Antibody Fv design against an Acidobacteriota cupin

The starting design was an antibody Fv that sat across the exposed strands of a cupin type-2 domain-containing protein from an Acidobacteriota bacterium. All structures and outcomes here were model predictions, and experiments might show otherwise.

Target sequence: MSAARLERWDPKDGPPTEKRMMGLMEAEGYEVAVYAYREGTAFPPHEHSQAKCDGVLEGVLRITVGSESWDLGAGDRLYLPAGARHSAQVVGAKTVVSLDGTRW

Starting design: VH: EVQLVQSGAEVKKPGESLKISCKGSGYDFTDYYMGWVRQMPGKGLEWMGIIRPKKSRTRYSPSFQGQVTISADKSISTAYLQWSSLKASDTAMYYCARMTSYYNAFDFWGQGTLVTVSS VL: DIQMTQSPSSLSASVGDRVTITCRASQSILIDLNWYQQKPGKAPKLLIYAADNLQSGVPSRFSGSGSGTDFTLTISSLQPEDFATYYCQQNYNFRGTFGQGTKVEVK

Predicted starting complex, target first:
Amino acid sequence: MSAARLERWDPKDGPPTEKRMMGLMEAEGYEVAVYAYREGTAFPPHEHSQAKCDGVLEGVLRITVGSESWDLGAGDRLYLPAGARHSAQVVGAKTVVSLDGTRW
Amino acid sequence: EVQLVQSGAEVKKPGESLKISCKGSGYDFTDYYMGWVRQMPGKGLEWMGIIRPKKSRTRYSPSFQGQVTISADKSISTAYLQWSSLKASDTAMYYCARMTSYYNAFDFWGQGTLVTVSS
Amino acid sequence: DIQMTQSPSSLSASVGDRVTITCRASQSILIDLNWYQQKPGKAPKLLIYAADNLQSGVPSRFSGSGSGTDFTLTISSLQPEDFATYYCQQNYNFRGTFGQGTKVEVK
């Protein structure tokens, strides 16, 4: 799947914290908002006209693009180009803390 | 205590310039976006644009792009909305509102600045 | 860009009534939907953020629901101070829009 790109957190940068993850995403040109998604939250397929970066600080968020899925945990970011159609769902019982990046 | 205090009401003629202000206190001004919202007499709320004072980066509604200028002076914790040439259709109440990066909501609002433009 | 359509544009209600106001986004905004109350001559006041979170100091008779494109504000038992205009609003992707508003009037 060439449209989406997963990045894991580099352990040499210390533990993934909100400040560190937000700083990294902002340095890459994303404007970042923070959302919490409770157990059972799911978003059906949708797309955005802007490029997105879905970062996860806590919990596990599953993002599906076409036939491919990624389970994002602490420090993971999934980069989606403009127009990439995707769905998302919370995995397990832990609330997801999402860092939702938008690049114009 | 978070407060947003706006400059006073203005009575202007078409073609005049105007700059109104919104001073934030009780929080770190640079950590939050500041938004401007127009309300024409008897009408609903209109999102005009936002500024991130830390980077002086603005984003406008398409309806207001090129019609107004949003700016900030972080040294005095103040955001501005300005017109180079007012029109009668600019007659409205103008609110500033703070936007948190948590949920992108406008959690605190200024008292409003009434701008009246008439010949 | 993203249009927000509120229904109804006005309604008449009595104290004690259950009031429901809906808001539809033209494309998915996930949970980034906020509700504001505005009384005549006053600045708007945040009631609900992120679809269903009650802002501090807002009475529990107010609640929100929805995700994606369809959202609802509910007042479980209308009080005299609740006659006002209500707005939904989104700032998803950092360019926001308001719904056109719903005026709740005394019957």

With each chain numbered sequentially, heavy CDR3 made backbone hydrogen bonds to target Val34, while heavy Arg52 and Arg59 formed salt bridges with target Glu26 and Glu31. Light CDR1 lay against target Tyr35, Tyr37, Phe43 and His46, and light CDR3 stretched from target His48 to Trp104.

The first trial changed heavy Lys55 to Asp, and the variant was predicted to perform on a par with the parent sequence. Neither side chain kept a contact with the target, which probably explains why this CDR2 position tolerated a charge reversal. Lys55 stayed.

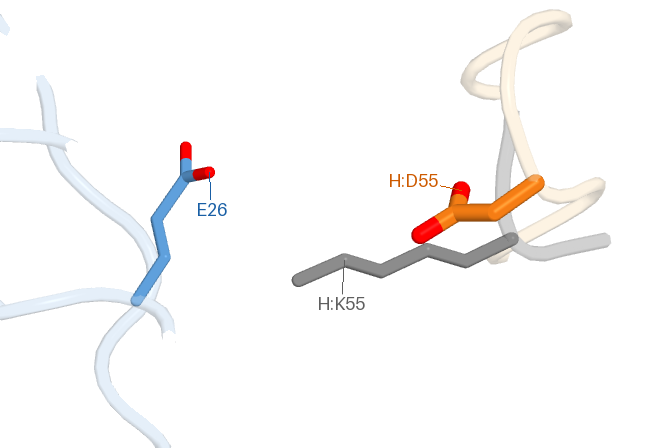
Heavy Lys55 to Asp near target Glu26, with the old side chain gray, the new one orange and target residues blue. These views use one predicted model apiece and draw its polar contacts as dashes; the discussion ignores those that don't recur across predictions.

Trial 2 combined heavy Ser101 to Lys, heavy Tyr102 to Ser and light Asp32 to Ala, which together helped predicted binding. Heavy 101 lost its backbone bond to target Val34, heavy 102 lost its hydrogen bond to target Glu18, and light 32 kept only its packing on target Tyr35. Light Tyr92 gained a hydrogen bond to target Asp100, while light Asn93 traded target Lys52 and Thr102 for packing on Trp104. The contacts did not clearly explain the gain, and no single change could be credited. All three were carried forward.

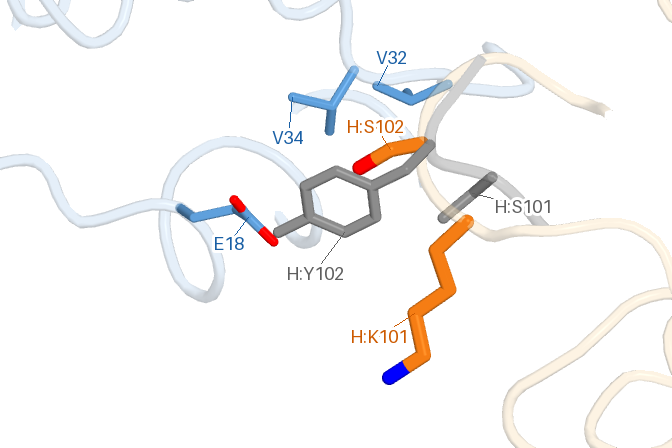
Heavy Ser101 to Lys and Tyr102 to Ser with target Glu18, Val32 and Val34.

Trial 3, light Phe94 to Tyr, came out far worse in the model. Phenylalanine had packed on target Glu31, Val32, Ala33 and Thr102. Tyrosine hydrogen-bonded to the Val32 backbone but left Ala33 and Thr102, and light Asn93 lost its backbone bond to target Trp104. The added hydroxyl apparently unseated the ring, so Phe94 remained.

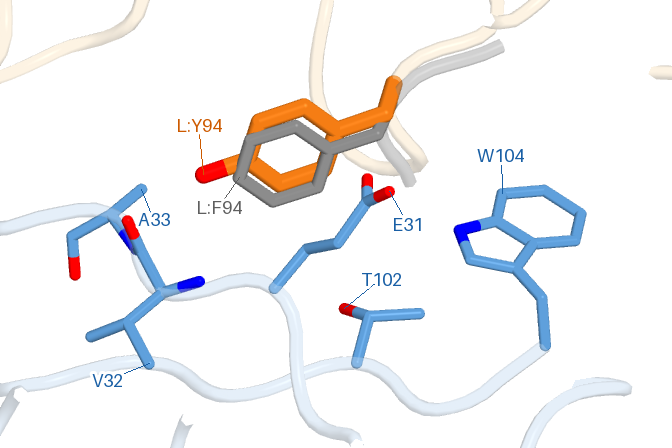
Light Phe94 to Tyr with target Glu31, Val32, Ala33, Thr102 and Trp104.

With heavy Arg59 to Ile in trial 4, computed affinity declined sharply from the parent sequence. Arginine had paired its charge with target Glu31 and leaned on target Trp104, whereas the shorter, uncharged isoleucine only grazed them. Heavy Arg57 took up a salt bridge to Glu31, evidently without compensating, and the change was dropped.

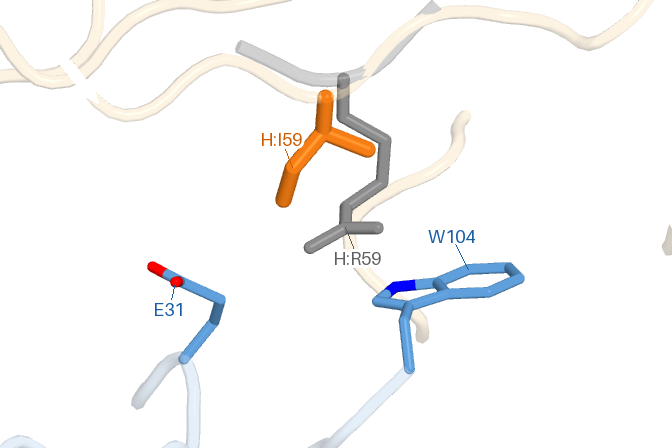
Heavy Arg59 to Ile with target Glu31 and Trp104.

Trial 5 changed heavy Tyr103 to Ile, a large predicted setback. The backbone bond to target Val34 and the packing on target Tyr35 both disappeared, even as heavy Lys101 reached target Met22 and Glu26. A side chain can matter to a backbone bond by positioning the loop, and the aromatic ring may have done that here. Tyr103 was retained.

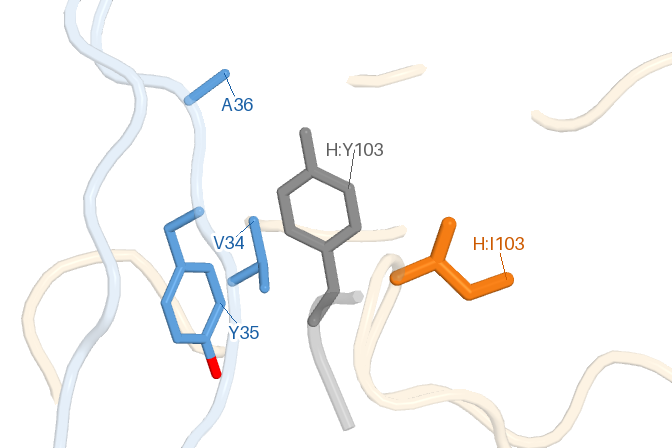
Heavy Tyr103 to Ile with target Val34, Tyr35 and Ala36.

Trial 6 returned heavy Ser102 to Tyr, and this form was predicted to outperform the parent sequence. Serine had merely brushed target Val34. Tyrosine packed on Val34 and target Glu18 and hydrogen-bonded to the latter, suggesting that trial 2 had gained despite the serine. This became the parent sequence.

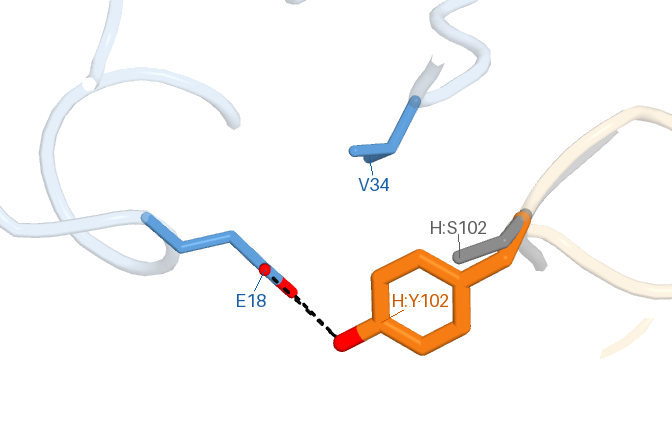
Heavy Ser102 to Tyr with target Glu18 and Val34.

In trial 7, heavy Lys101 to Arg badly hurt modelled binding. In the current parent, lysine made the backbone bond to target Val34. Arginine held no lasting contact, and light Asn93 lost its bond to target Trp104. Keeping the positive charge was not enough, perhaps because the guanidinium group settled poorly here. Lys101 stayed.

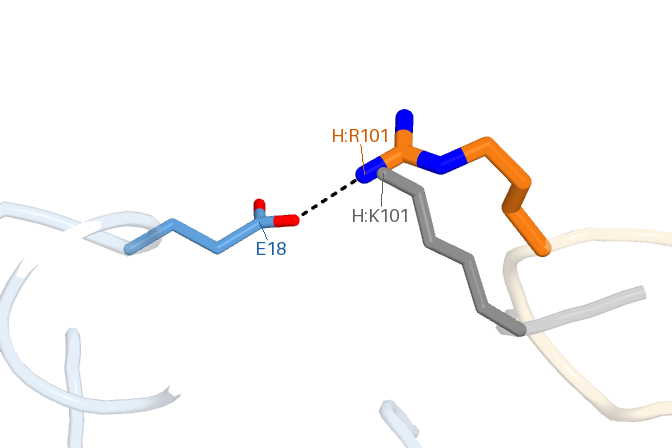
Heavy Lys101 to Arg with target Glu18.

For light Gln27 to His, in trial 8, the prediction was neutral. Glutamine had only skimmed the target loop from Glu47 to Ser49, and histidine did not engage it. Light Tyr92 stopped packing on target Lys52 at no evident cost. This CDR1 position seemed peripheral, and the parent sequence stood.

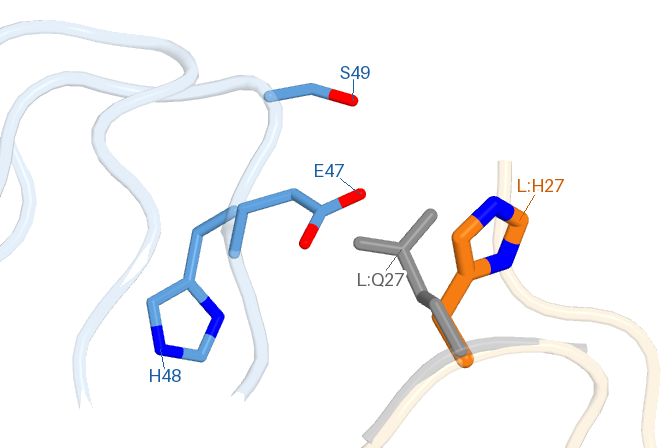
Light Gln27 to His with target Glu47, His48 and Ser49.

Trial 9 changed heavy Tyr102 to His, Tyr103 to Glu and Asn104 to Tyr, and predicted affinity fell steeply. His102 kept target Val34 but lost target Glu18, while Glu103 lost both the Val34 backbone bond and target Tyr35. Tyr104 added packing on target Ala33, but heavy Tyr33 and Arg57 left target Glu31. The losses at 103 echoed trial 5, though the blame could not be divided. None was kept.

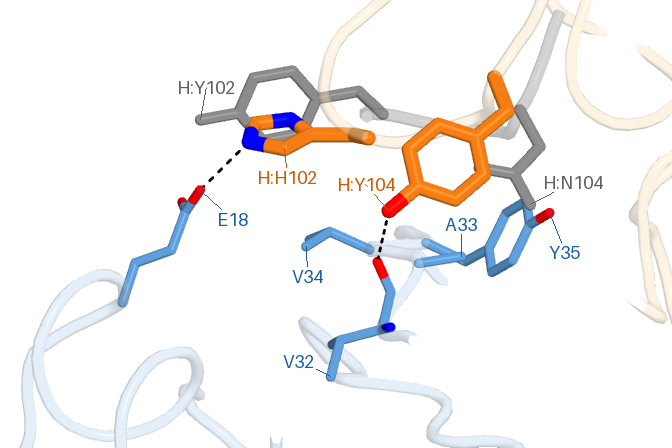
Heavy Tyr102 to His and Asn104 to Tyr with target Glu18 and Val32 through Tyr35.

Trial 10, light Ala32 to Gly, was a computed improvement. Alanine had packed on target Tyr35. Glycine scarcely reached it, but light Tyr92 now packed there, while light Asn93 gave up a hydrogen bond to target Gln50. Removing the methyl group plausibly made room for the two rings to meet. Gly32 joined the parent sequence.

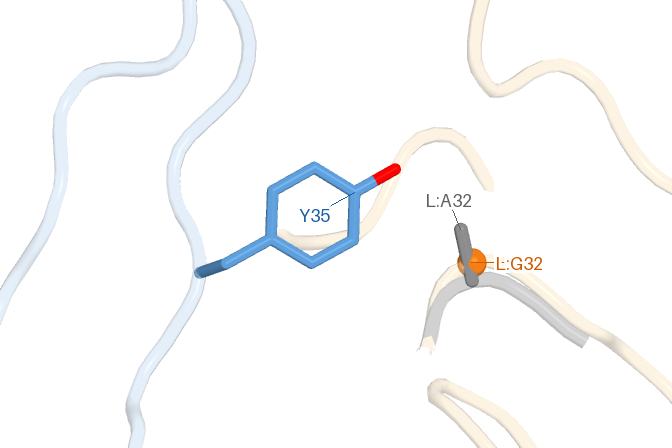
Light Ala32 to Gly with target Tyr35.

Trial 11 changed heavy Lys101 to Tyr, which was expected to bind about as well as the parent sequence. Lysine by now formed a salt bridge with target Glu18. Tyrosine gave that up but preserved the packing on target Met22 and the backbone bond to target Val34, and added packing on Val34. Beside the arginine result, this suggested that seating on the strand mattered more than charge or size. Lys101 remained.

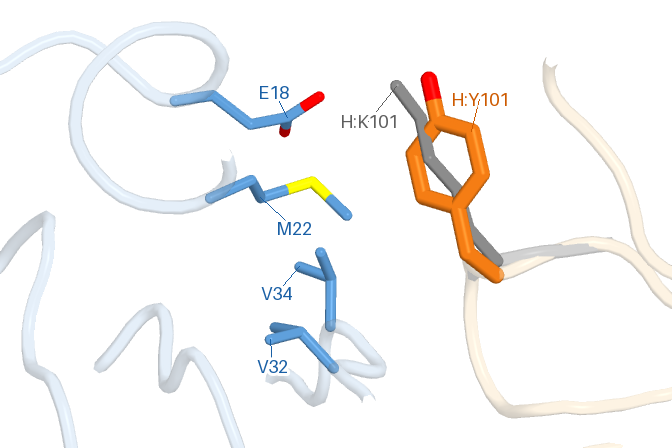
Heavy Lys101 to Tyr with target Glu18, Met22, Val32 and Val34.

Heavy Tyr33 to Glu, in trial 12, hurt predicted binding. This CDR1 position lost its hydrogen bond to target Glu31, and heavy Arg59 slipped off target Trp104. A new salt bridge from heavy Lys55 to target Glu26 did not make up the difference. Repulsion between the introduced carboxylate and Glu31 was a likely cause, and the change was discarded.

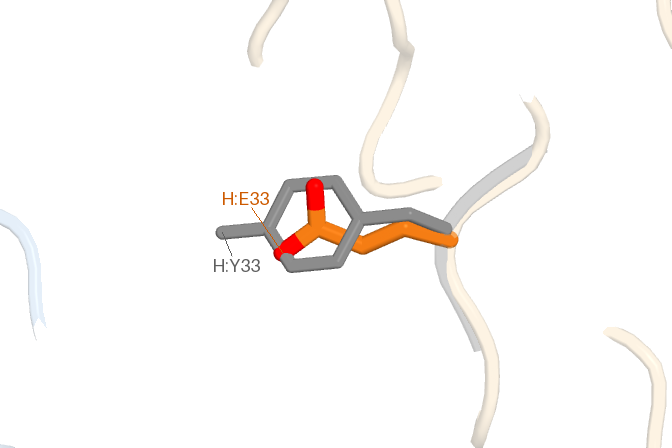
Heavy Tyr33 to Glu, with the old binder laid onto the new pose and no target residue close enough to draw.

Trial 13, heavy Tyr33 to His, was roughly neutral in the model. Histidine also lost the hydrogen bond, making only faint contact with target Glu31. That bond therefore looked dispensable, and glutamate's penalty more likely came from its charge or the missing ring. Tyr33 stayed.

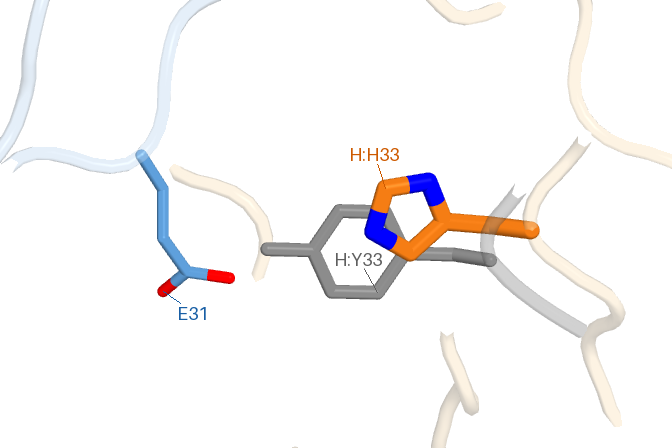
Heavy Tyr33 to His with target Glu31.

When trial 14 changed light Leu30 to Gly, computed affinity declined. Leucine had covered target Phe43 and His46, whereas glycine hardly touched Phe43 and left His46. Unlike at light 32, no neighbor gained a contact, so useful nonpolar packing was probably just lost. Leu30 was kept.

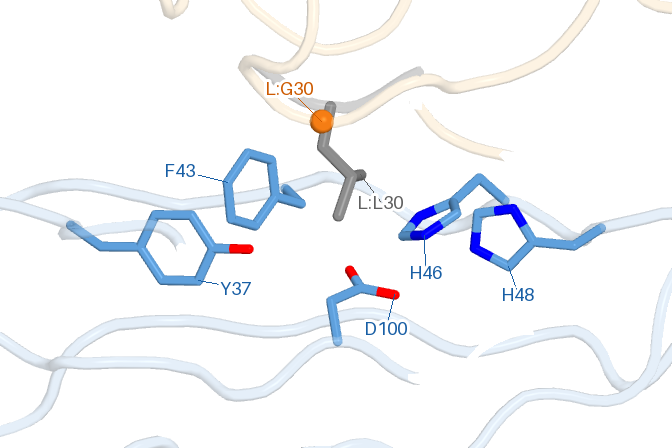
Light Leu30 to Gly with target Tyr37, Phe43, His46, His48 and Asp100.

Trial 15, light Phe94 to Lys, was a major predicted setback. Lysine gained a salt bridge to target Glu31 and a hydrogen bond to the target Val32 backbone. Like tyrosine, however, it abandoned target Ala33 and Thr102, and light Asn93 lost its backbone bond to target Trp104. New polar bonds seemed a poor exchange for the phenyl ring's fit, and Phe94 remained.

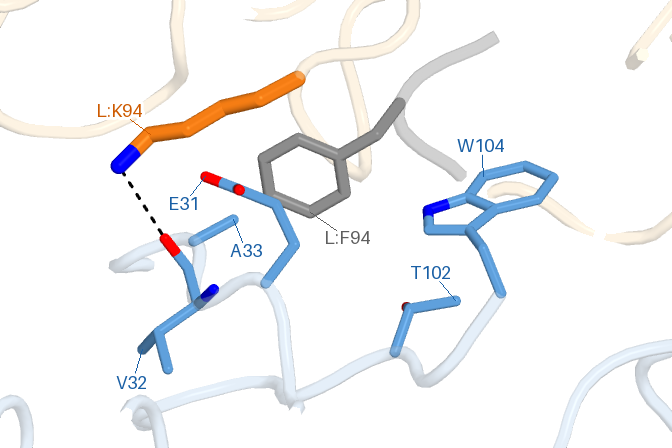
Light Phe94 to Lys with target Glu31, Val32, Ala33, Thr102 and Trp104.

Trial 16 combined heavy Arg59 to Gly, light Asp52 to Asn and light Asn93 to Asp, and was predicted to perform worse than the parent sequence. Gly59 lost target Glu31 and Trp104, and Asn52 lost the salt bridge to target Arg38. Asp93 preserved asparagine's contacts with Trp104, and light Arg95 picked up Glu31. The broken salt bridges were plausible causes, but neither was isolated here. The set was dropped.

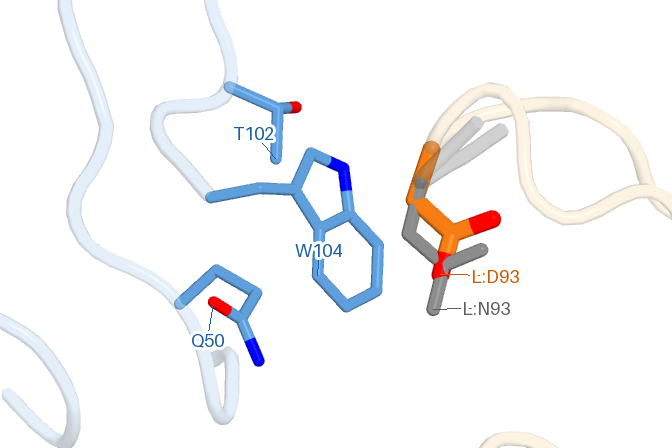
Light Asn93 to Asp with target Gln50, Thr102 and Trp104.

The best design came from trial 10. It differed from the start only by heavy Ser101 to Lys and light Asp32 to Gly, yet was predicted to bind far better, with a confidently modelled interface.

Final design: VH: EVQLVQSGAEVKKPGESLKISCKGSGYDFTDYYMGWVRQMPGKGLEWMGIIRPKKSRTRYSPSFQGQVTISADKSISTAYLQWSSLKASDTAMYYCARMTKYYNAFDFWGQGTLVTVSS VL: DIQMTQSPSSLSASVGDRVTITCRASQSILIGLNWYQQKPGKAPKLLIYAADNLQSGVPSRFSGSGSGTDFTLTISSLQPEDFATYYCQQNYNFRGTFGQGTKVEVK

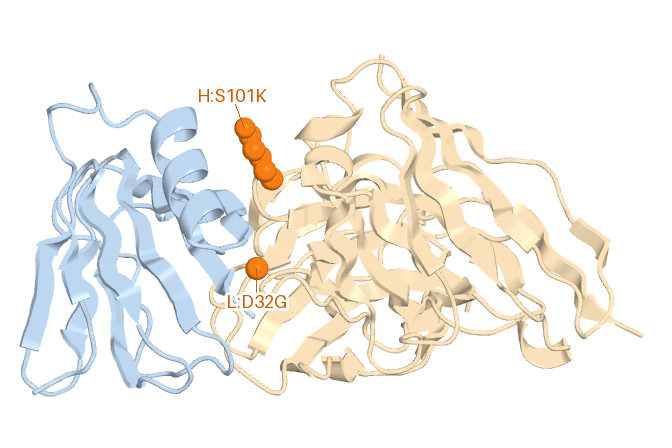
The final complex, with the target pale blue, the binder pale orange and side chains that differ from the start as orange spheres.

Overall, the predictions favored a heavy CDR3 seated against target Val34, with lysine or tyrosine at 101, tyrosine at 102 reaching target Glu18, and tyrosine at 103 on target Tyr35. Around target Glu31 they favored arginine at heavy 59 and tyrosine or histidine at heavy 33. On the light chain they favored phenylalanine at 94, leucine at 30 over target Phe43 and His46, and glycine at 32, apparently leaving room for light Tyr92. The salt bridges from heavy Arg52 to target Glu26 and light Asp52 to target Arg38 persisted but were never tested alone, while heavy 55 and light 27 tolerated the changes tried. The predictions argued against glutamate at heavy 33, arginine at heavy 101, removing the side chains of heavy Arg59, heavy Tyr103 or light Leu30, and trading the packing of light Phe94 for polar bonds.